# Minibinder mutations against a Tenacibaculum C39 peptidase

The target was a peptidase C39 family protein from Tenacibaculum, possibly a single domain of it.

Target sequence: MDSLRKHRENEESKEFAETQSITFIPQPFNSMLCGQACLAMIMGKTINEICKDLGKDWSTCIQSDIMPFLNRNGYKTRLIKGVDIDFDEVPNSSIIRIAYPNEKAHFIIKSETKYIDPDYGIIQEVKANRKITHYLTYAKKTQ

Starting binder sequence: MTDEELDRLIEQAVDRFAERELDGEEEVERVRRKVEEDREKFREAMREAVENNGNIPLYQLLQ

A model of the two together, with the target as the first chain:
């Protein structure tokens, strides 16, 4: 009864990797490569390899660059846009787009209940007044 | 690379960090005091970052 339905649902979700461990890769000092650094950490590549494969060594867009790149590289993704998104509500295995009033947006990763900032390192908590505009969940497809 | 050059890069990094990640003058002053107290640690981290085309992990350095 419930176990058969749950078994089927679990089999379908197993086609996508639930979690991946991330090794920190800092973006180069004063660079605009936070998106590429996030992709490098997720995919286990160097930032230079990501820049070449993406065809872009400048700032990336989450919807037109990052999401399609992950999709064509064997990841299932979901992009969530909104206002007043709390960091606690963002699921693990997400790229987070943070907007700043007088700068271009920045990308960080939420993984294993911590935040990985390619500029500044790893932290357990991000101040709630940082404004999230998007997050993009990712999961590597199995097989 | 000289200590003076490293200090200049550290100040650049801290200035940007303060603008993005800190709220208010008290936090900024606390961070700047910590950087001065641990100047050699920050110099070594910046030297390594420059050598490896990377960055200094300010969240870890400031703990």
């Amino acid at each position: 009864m419930d176990s058969l339905r749950k078994h089927r649902e679990n089999e379908e979700s197993k086609e996508f990797a639930e979690t991946q461990s991330i090794t920190f890769i800092p973006q180069p000092f004063n660079s605009m490569l936070c998106g590429q650094a996030c992709l490098a950490m997720i995919m286990g590549k160097t930032i230079n390899e990501i820049c070449k494969d993406l065809g872009k060594d400048w700032s990336t867009c989450i919807q037109s660059d990052i999401m399609p790149f992950l999709n064509r590289n064997g990841y299932k993704t979901r992009l969530i846009k909104g206002v007043d998104i709390d960091f606690d509500e963002v699921p693990n295995s997400s790229i987070i787009r943070i907007a700043y009033p007088n700068e271009k947006a920045h990308f960080i990763i939420k993984s294993e209940t911590k935040y990985i900032d390619p500029d500044y390192g790893i932290i357990q908590e991000v101040k709630a007044n940082r404004k999230i505009t998007h997050y993009l969940t990712y999961a590597k497809k199995t097989q | 690379m000289t200590d003076e050059e490293l200090d200049r890069l550290i100040e650049q990094a801290v200035d940007r960090f303060a603008e993005r990640e800190l709220d208010g003058e008290e936090e900024v002053e606390r961070v700047r005091r910590k950087v001065e107290e641990d100047r050699e640690k920050f110099r070594e981290a910046m030297r390594e970052a420059v050598e490896n085309n990377g960055n200094i992990p300010l969240y870890q350095l400031l703990q």

The 63-residue binder was modelled against a site of strands and loops. Its first helix and the following loop faced the target's Tyr100, Glu103, Tyr120, Lys127 and Arg130. The loop before its third helix lay against the target's Pro28, Phe29 and Asp119, and the third helix met the target strand from Tyr120 to Ile123.

All structures and outcomes here were computed, and none was measured. Each trial mutated the incumbent, the best binder so far, and was compared with it.

## Trial 1: glutamate 21 to glutamine

With this mutation, the binder was predicted to bind about equally well, and the starting design remained the incumbent. Glu21, in the first helix, hydrogen-bonded to the target's Tyr100 and packed against its Tyr120, but sat near the like-charged target residue Asp117. Glutamine kept the contacts and removed that charge pairing, which apparently had cost little.

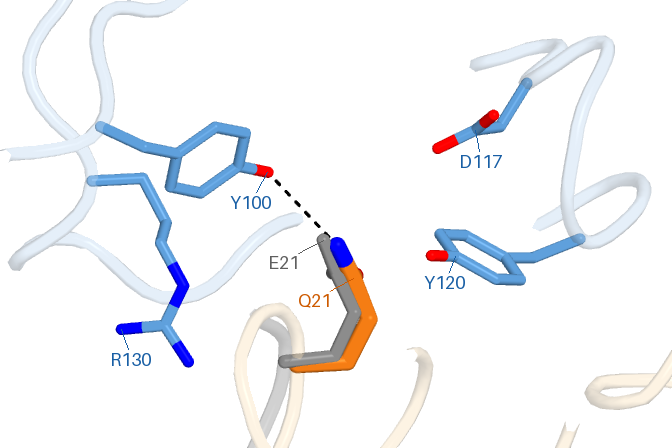
Glutamate 21 to glutamine near the target's Tyr100, Asp117, Tyr120 and Arg130, with the old side chain gray, the new one orange and target residues blue. Only one of the repeated predictions is pictured each time, with dashes for its possible hydrogen bonds; the description keeps to bonds found in a majority of the models.

## Trial 2: leucine 9 to arginine, arginine 16 to methionine, aspartate 23 to asparagine

These mutations left the predicted hold far looser, with no reliable placement on the target. Leu9 and Arg16, in the first helix, had only grazed the target. Asp23, in the next loop, had formed salt bridges with the target's Lys127 and Arg130 and a hydrogen bond with its Asn129. Losing that charge was a plausible cause, though this trial could not separate the mutations.

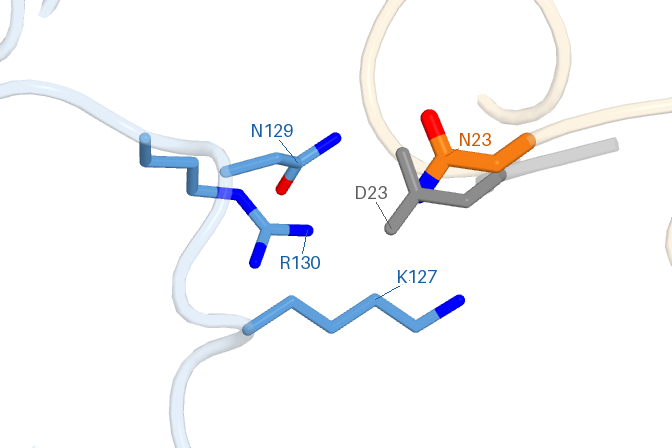
Aspartate 23 to asparagine, with the target's Lys127, Asn129 and Arg130.

## Trial 3: arginine 16 to alanine, phenylalanine 17 to leucine, glutamate 21 to aspartate

Against the incumbent, this variant lost heavily on predicted affinity, and its position was uncertain. All three first-helix side chains became smaller. Phe17 and Glu21 had both rested on the target's Tyr120, so poorer cover of that ring may have contributed.

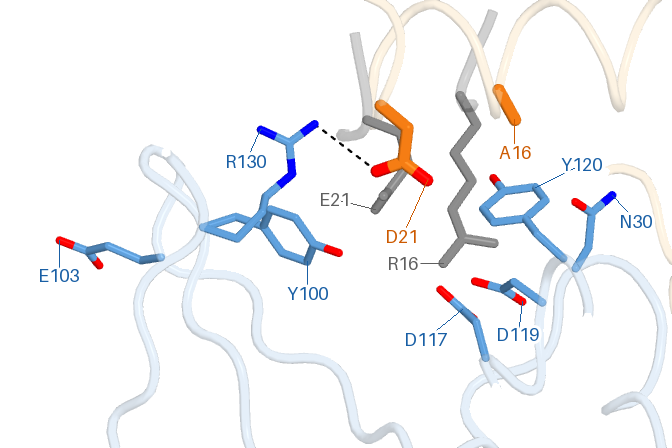
Glutamate 21 to aspartate and arginine 16 to alanine, with target residues including Tyr100, Glu103, Tyr120 and Arg130.

## Trial 4: glutamate 21 to proline

With proline here, the binder was expected to bind worse, and no dependable complex emerged. Proline could not offer Glu21's hydrogen bond to the target's Tyr100. It may also have distorted the helix where the backbone bonded to the target's Lys127 and Arg130.

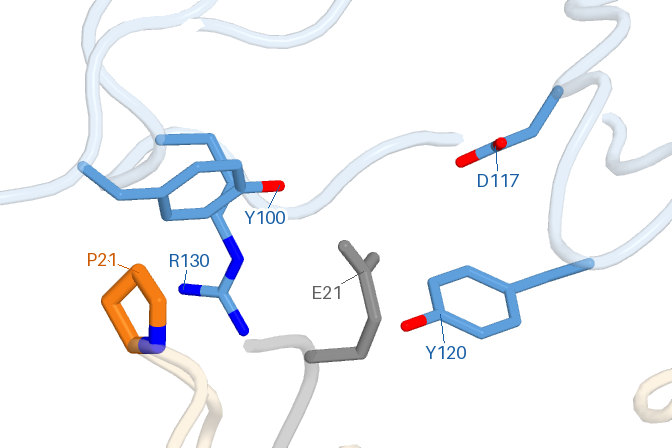
Glutamate 21 to proline, laid onto the earlier design's pose, with the target's Tyr100, Asp117, Tyr120 and Arg130.

## Trial 5: alanine 13 to valine, phenylalanine 17 to arginine, tyrosine 59 to glutamate

The modelled grip was looser, and the binder could not be placed with confidence. Ala13 had touched the target's Phe29, while Phe17 and the third helix's Tyr59 had packed against its Tyr120. Replacing both aromatic rings with charged groups probably suited that surface poorly, but no mutation was isolated.

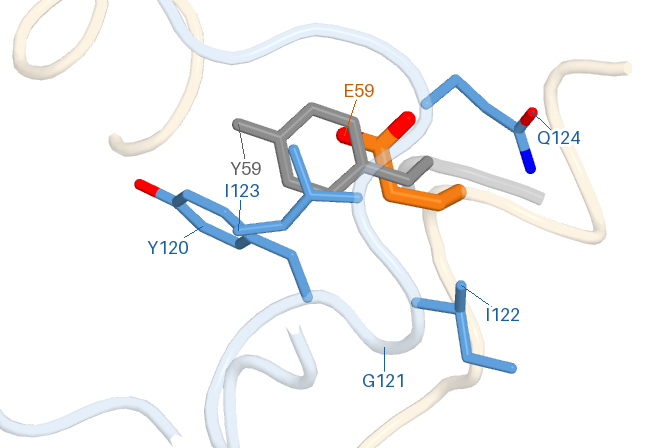
Tyrosine 59 to glutamate, with the target's Tyr120 through Gln124.

## Trial 6: aspartate 23 to asparagine

This variant lost by a wide margin on computed affinity and had no trustworthy pose. The mutation could therefore have accounted for trial 2 by itself. Asparagine is about the size of aspartate but cannot form salt bridges, which suggested that the charge facing the target's Lys127 and Arg130 mattered.

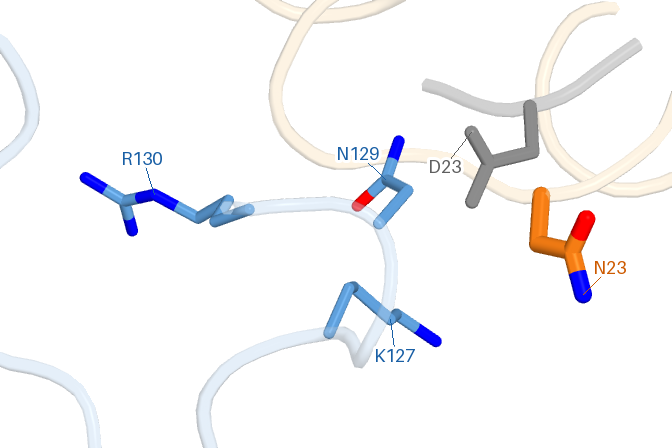
Aspartate 23 to asparagine beside the target's Lys127, Asn129 and Arg130.

## Trial 7: alanine 13 to aspartate, glutamate 19 to tyrosine, glutamate 27 to tyrosine

With these mutations, the binder was predicted to bind far worse, in no well-defined position. Aspartate put a short, charged side chain where Ala13 had met the target's Phe29, and tyrosine removed the salt bridge from Glu27, in the second helix, to the target's Lys127. Either could have hurt. Glu19 had made no lasting contact.

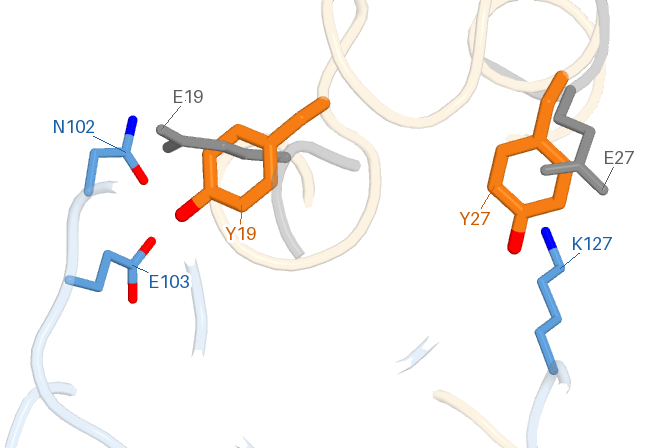
Glutamates 19 and 27 to tyrosine, laid onto the earlier design's pose, with the target's Asn102, Glu103 and Lys127.

## Trial 8: alanine 13 to glutamine, proline 57 to tyrosine, leucine 58 to phenylalanine

These mutations loosened the predicted hold. Gln13 still packed on the target's Phe29, and Phe58 kept Leu58's contacts with its Tyr120. Pro57, in the loop before the third helix, had hardly reached the target, whereas Tyr57 spread across target residues Phe24, Pro26 and Asp119 through Gly121. Elsewhere, some contacts formed and others broke, including Asp23's salt bridge to the target's Lys127. The contacts did not clearly explain the loss.

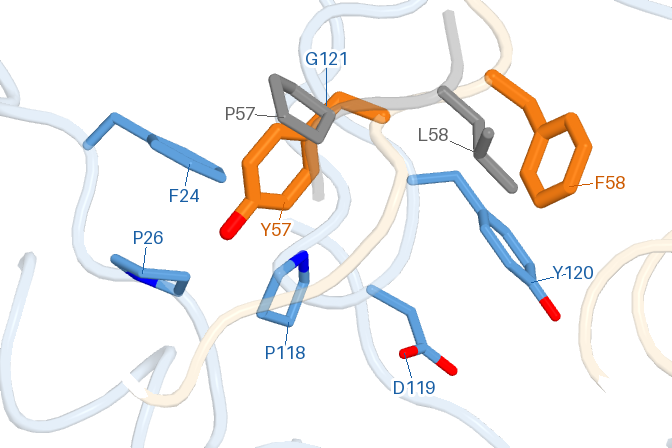
Proline 57 to tyrosine and leucine 58 to phenylalanine, with the target's Phe24, Pro26 and Pro118 through Gly121.

## Trial 9: tyrosine 59 to methionine

Against the incumbent, the methionine variant lost badly on modelled affinity and found no reliable pose. Tyr59 had made a backbone hydrogen bond with the target's Tyr120 and packed against that residue and Ile123. A flexible hydrophobic chain seemed unable to replace the broad, rigid ring.

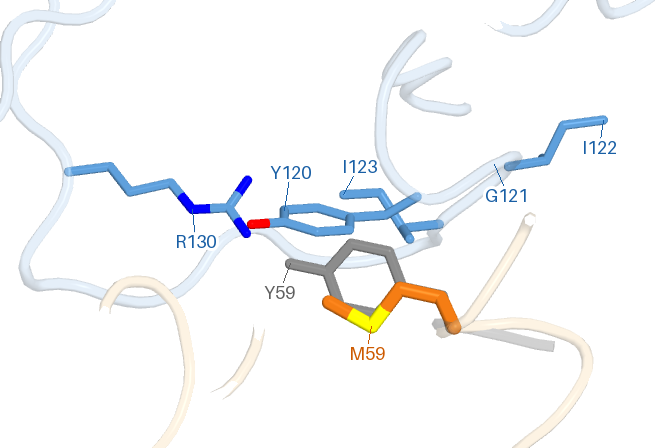
Tyrosine 59 to methionine, with the target's Tyr120 through Ile123 and Arg130.

## Trial 10: glutamate 21 to glutamine, glycine 54 to isoleucine, asparagine 55 to serine

With these mutations, the binder was predicted to bind better, and it became the incumbent. The loop before the third helix changed partners. Gly54 had made a backbone hydrogen bond with the target's Phe29; Ile54 instead packed on its Pro26, and the binder's Asn53 took over the bond. Ser55 gave up Asn55's packing on the target's Phe29, kept a hydrogen bond to its Asp119 and added bonds to its Gln27 backbone.

Ala13's packing and Asp23's salt bridge to the target's Lys127 were among the contacts lost. Since Gln21 alone had tied, the loop pair was the likelier source of the gain.

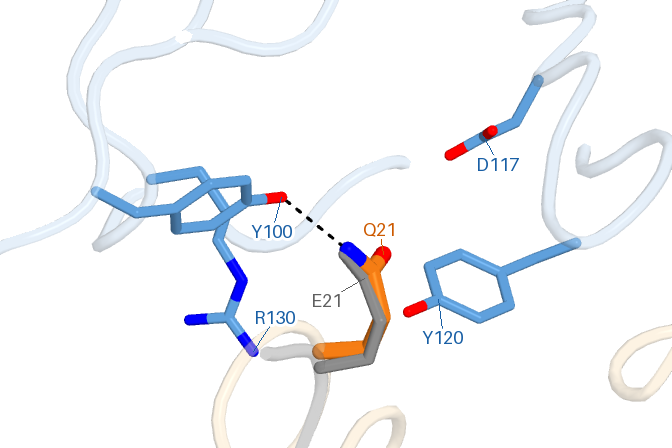
Glutamate 21 to glutamine beside the target's Tyr100, Asp117, Tyr120 and Arg130.

## Trial 11: serine 55 to asparagine

This reversion left the computed hold much looser, so serine stayed. Asparagine returned to the target's Phe29 and still bonded to its Asp119, but the bonds to its Gln27 disappeared, as did the packing of the binder's Met46 on Phe29. With Ile54 next door, the smaller serine apparently let the loop settle against the target's backbone.

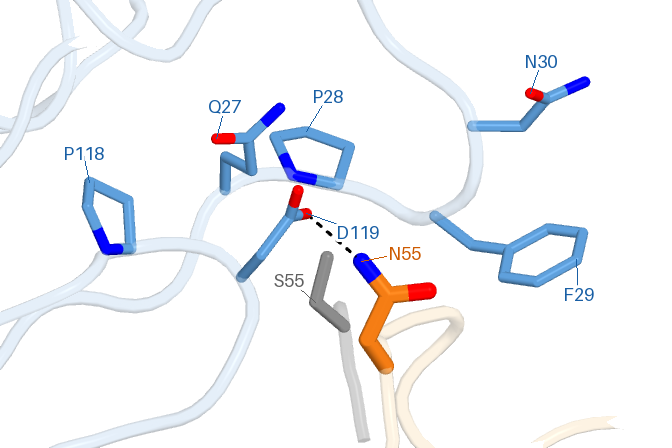
Serine 55 to asparagine, with the target's Gln27 through Asn30, Pro118 and Asp119.

## Trial 12: glutamate 27 to tyrosine

This variant lost to the incumbent on predicted affinity. Glu27's salt bridge with the target's Lys127 vanished, and tyrosine found no stable partner. Other contacts shifted, with Gln21 leaving the target's Tyr100 and Tyr120. The acid may have helped hold this end of the binder in place.

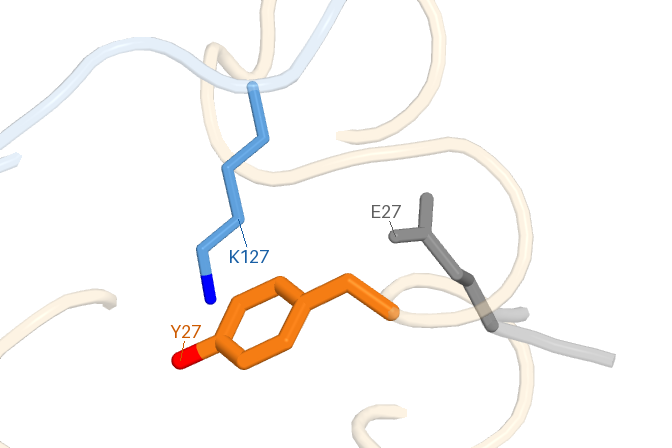
Glutamate 27 to tyrosine, with the target's Lys127.

## Trial 13: glutamine 21 to aspartate

With aspartate here, the binder was expected to bind worse. Asp21 kept the hydrogen bond to the target's Tyr100 and gained a salt bridge with its Arg130, but again put a negative charge near its Asp117. Because glutamate had tied with glutamine, charge alone was an unlikely explanation. The shorter side chain may have fitted less well.

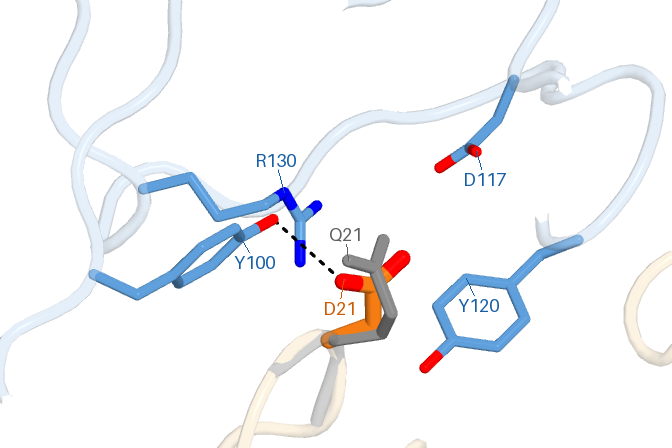
Glutamine 21 to aspartate, with the target's Tyr100, Asp117, Tyr120 and Arg130.

## Trial 14: alanine 13 to glutamate

This mutation tightened the predicted hold and was carried forward. Ala13 no longer touched the target consistently, whereas glutamate reached its Phe29, plausibly through the nonpolar stem of the side chain. The binder's Ile56 also came to rest on that ring, and Arg16 bonded to the target's Tyr120. Ser55 lost its bond to the target's Asp119 and one to its Gln27, but gained one to its Pro118 backbone.

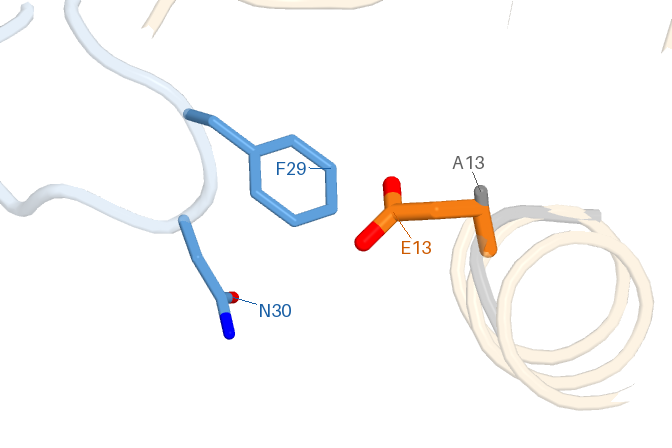
Alanine 13 to glutamate, with the target's Phe29 and Asn30.

## Trial 15: isoleucine 56 to valine

The valine variant won on modelled affinity and became the incumbent. Both side chains packed from the loop onto the target's Phe29, and Arg16 lost its hydrogen bond to the target's Tyr120. The contacts did not account for the gain, though the smaller valine may have eased crowding.

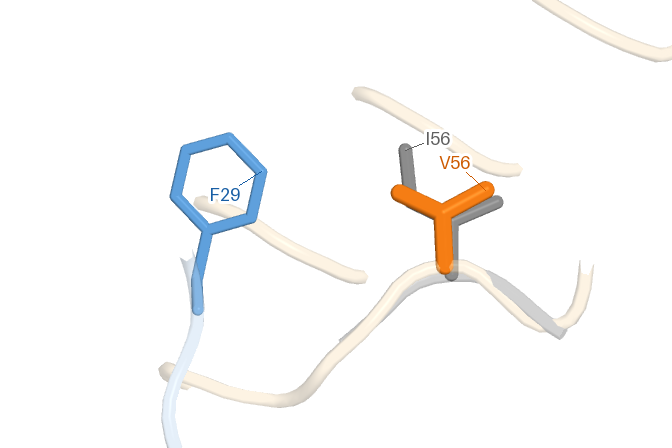
Isoleucine 56 to valine, with the target's Phe29.

## Trial 16: serine 55 to asparagine

With asparagine restored in this newer background, the binder was predicted to bind far worse and lacked a credible pose, so the incumbent stood. Ser55 had bonded to the backbone of the target's Gln27 and Pro118 and packed against its Asp119. As in trial 11, the remodelled loop seemed to accommodate the larger amide poorly.

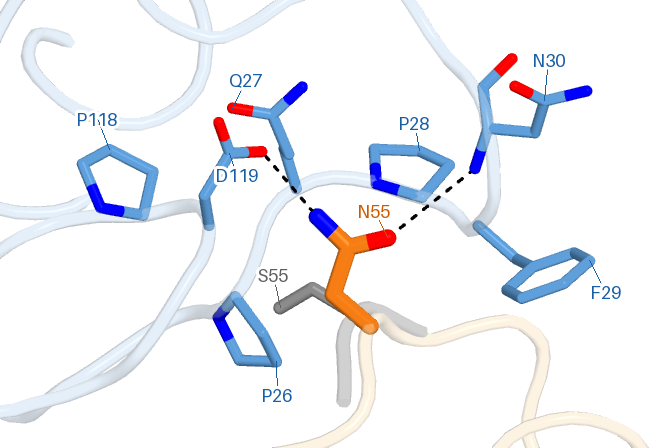
Serine 55 to asparagine, with the target's Pro26 through Asn30, Pro118 and Asp119.

## Trial 17: tyrosine 59 to serine

This mutation left the computed hold far looser, with the binder's position unresolved, and it was not kept. Tyr59 had by then covered the target strand from Tyr120 to Ile123. Serine offered a hydroxyl but little packing surface, which again pointed to the ring.

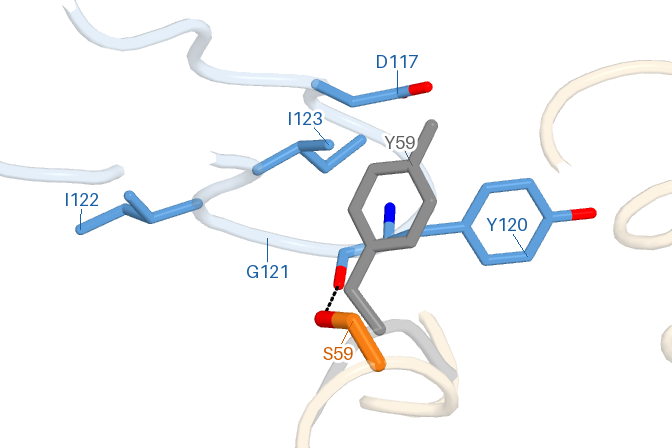
Tyrosine 59 to serine, with the target's Asp117 and Tyr120 through Ile123.

## The final design

The best design came from trial 15 and carried Glu13, Gln21, Ile54, Ser55 and Val56. It was predicted to bind far better than the start, through a confidently modelled interface.

Final binder sequence: MTDEELDRLIEQEVDRFAERQLDGEEEVERVRRKVEEDREKFREAMREAVENNISVPLYQLLQ

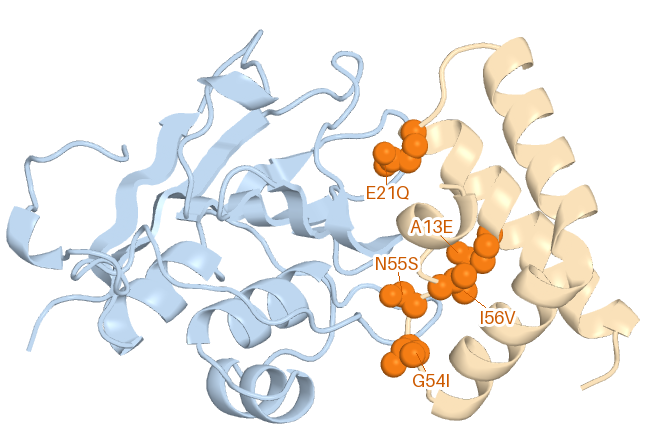
The final complex, with the target pale blue, the binder pale orange and the side chains that differ from the start as orange spheres.

## What the target wanted from a binder

The predictions favored aromatic cover of the target strand from Tyr120 to Ile123. Binder Tyr59 supplied it, and neither methionine nor serine could substitute. Phe17 also packed on the target's Tyr120, though it was never mutated alone.

Around the target's Phe29, they favored the long Glu13 and the compact Val56, alongside Met46 and Val50. In the same region, Ile54 rested on the target's Pro26, and its neighbor at 55 fared much better as serine than as asparagine.

Near the target's Lys127, Asn129 and Arg130, they favored acids at binder positions 23 and 27, although Asp23 ended up contacting only Asn129. Position 21 accepted glutamine or glutamate, while aspartate and proline were changes to avoid. Arg20 bridged to the target's Glu103 and Asp119 but went untested. Extra contacts were no guarantee, since both Tyr57 and Asp21 added them in variants predicted to bind worse.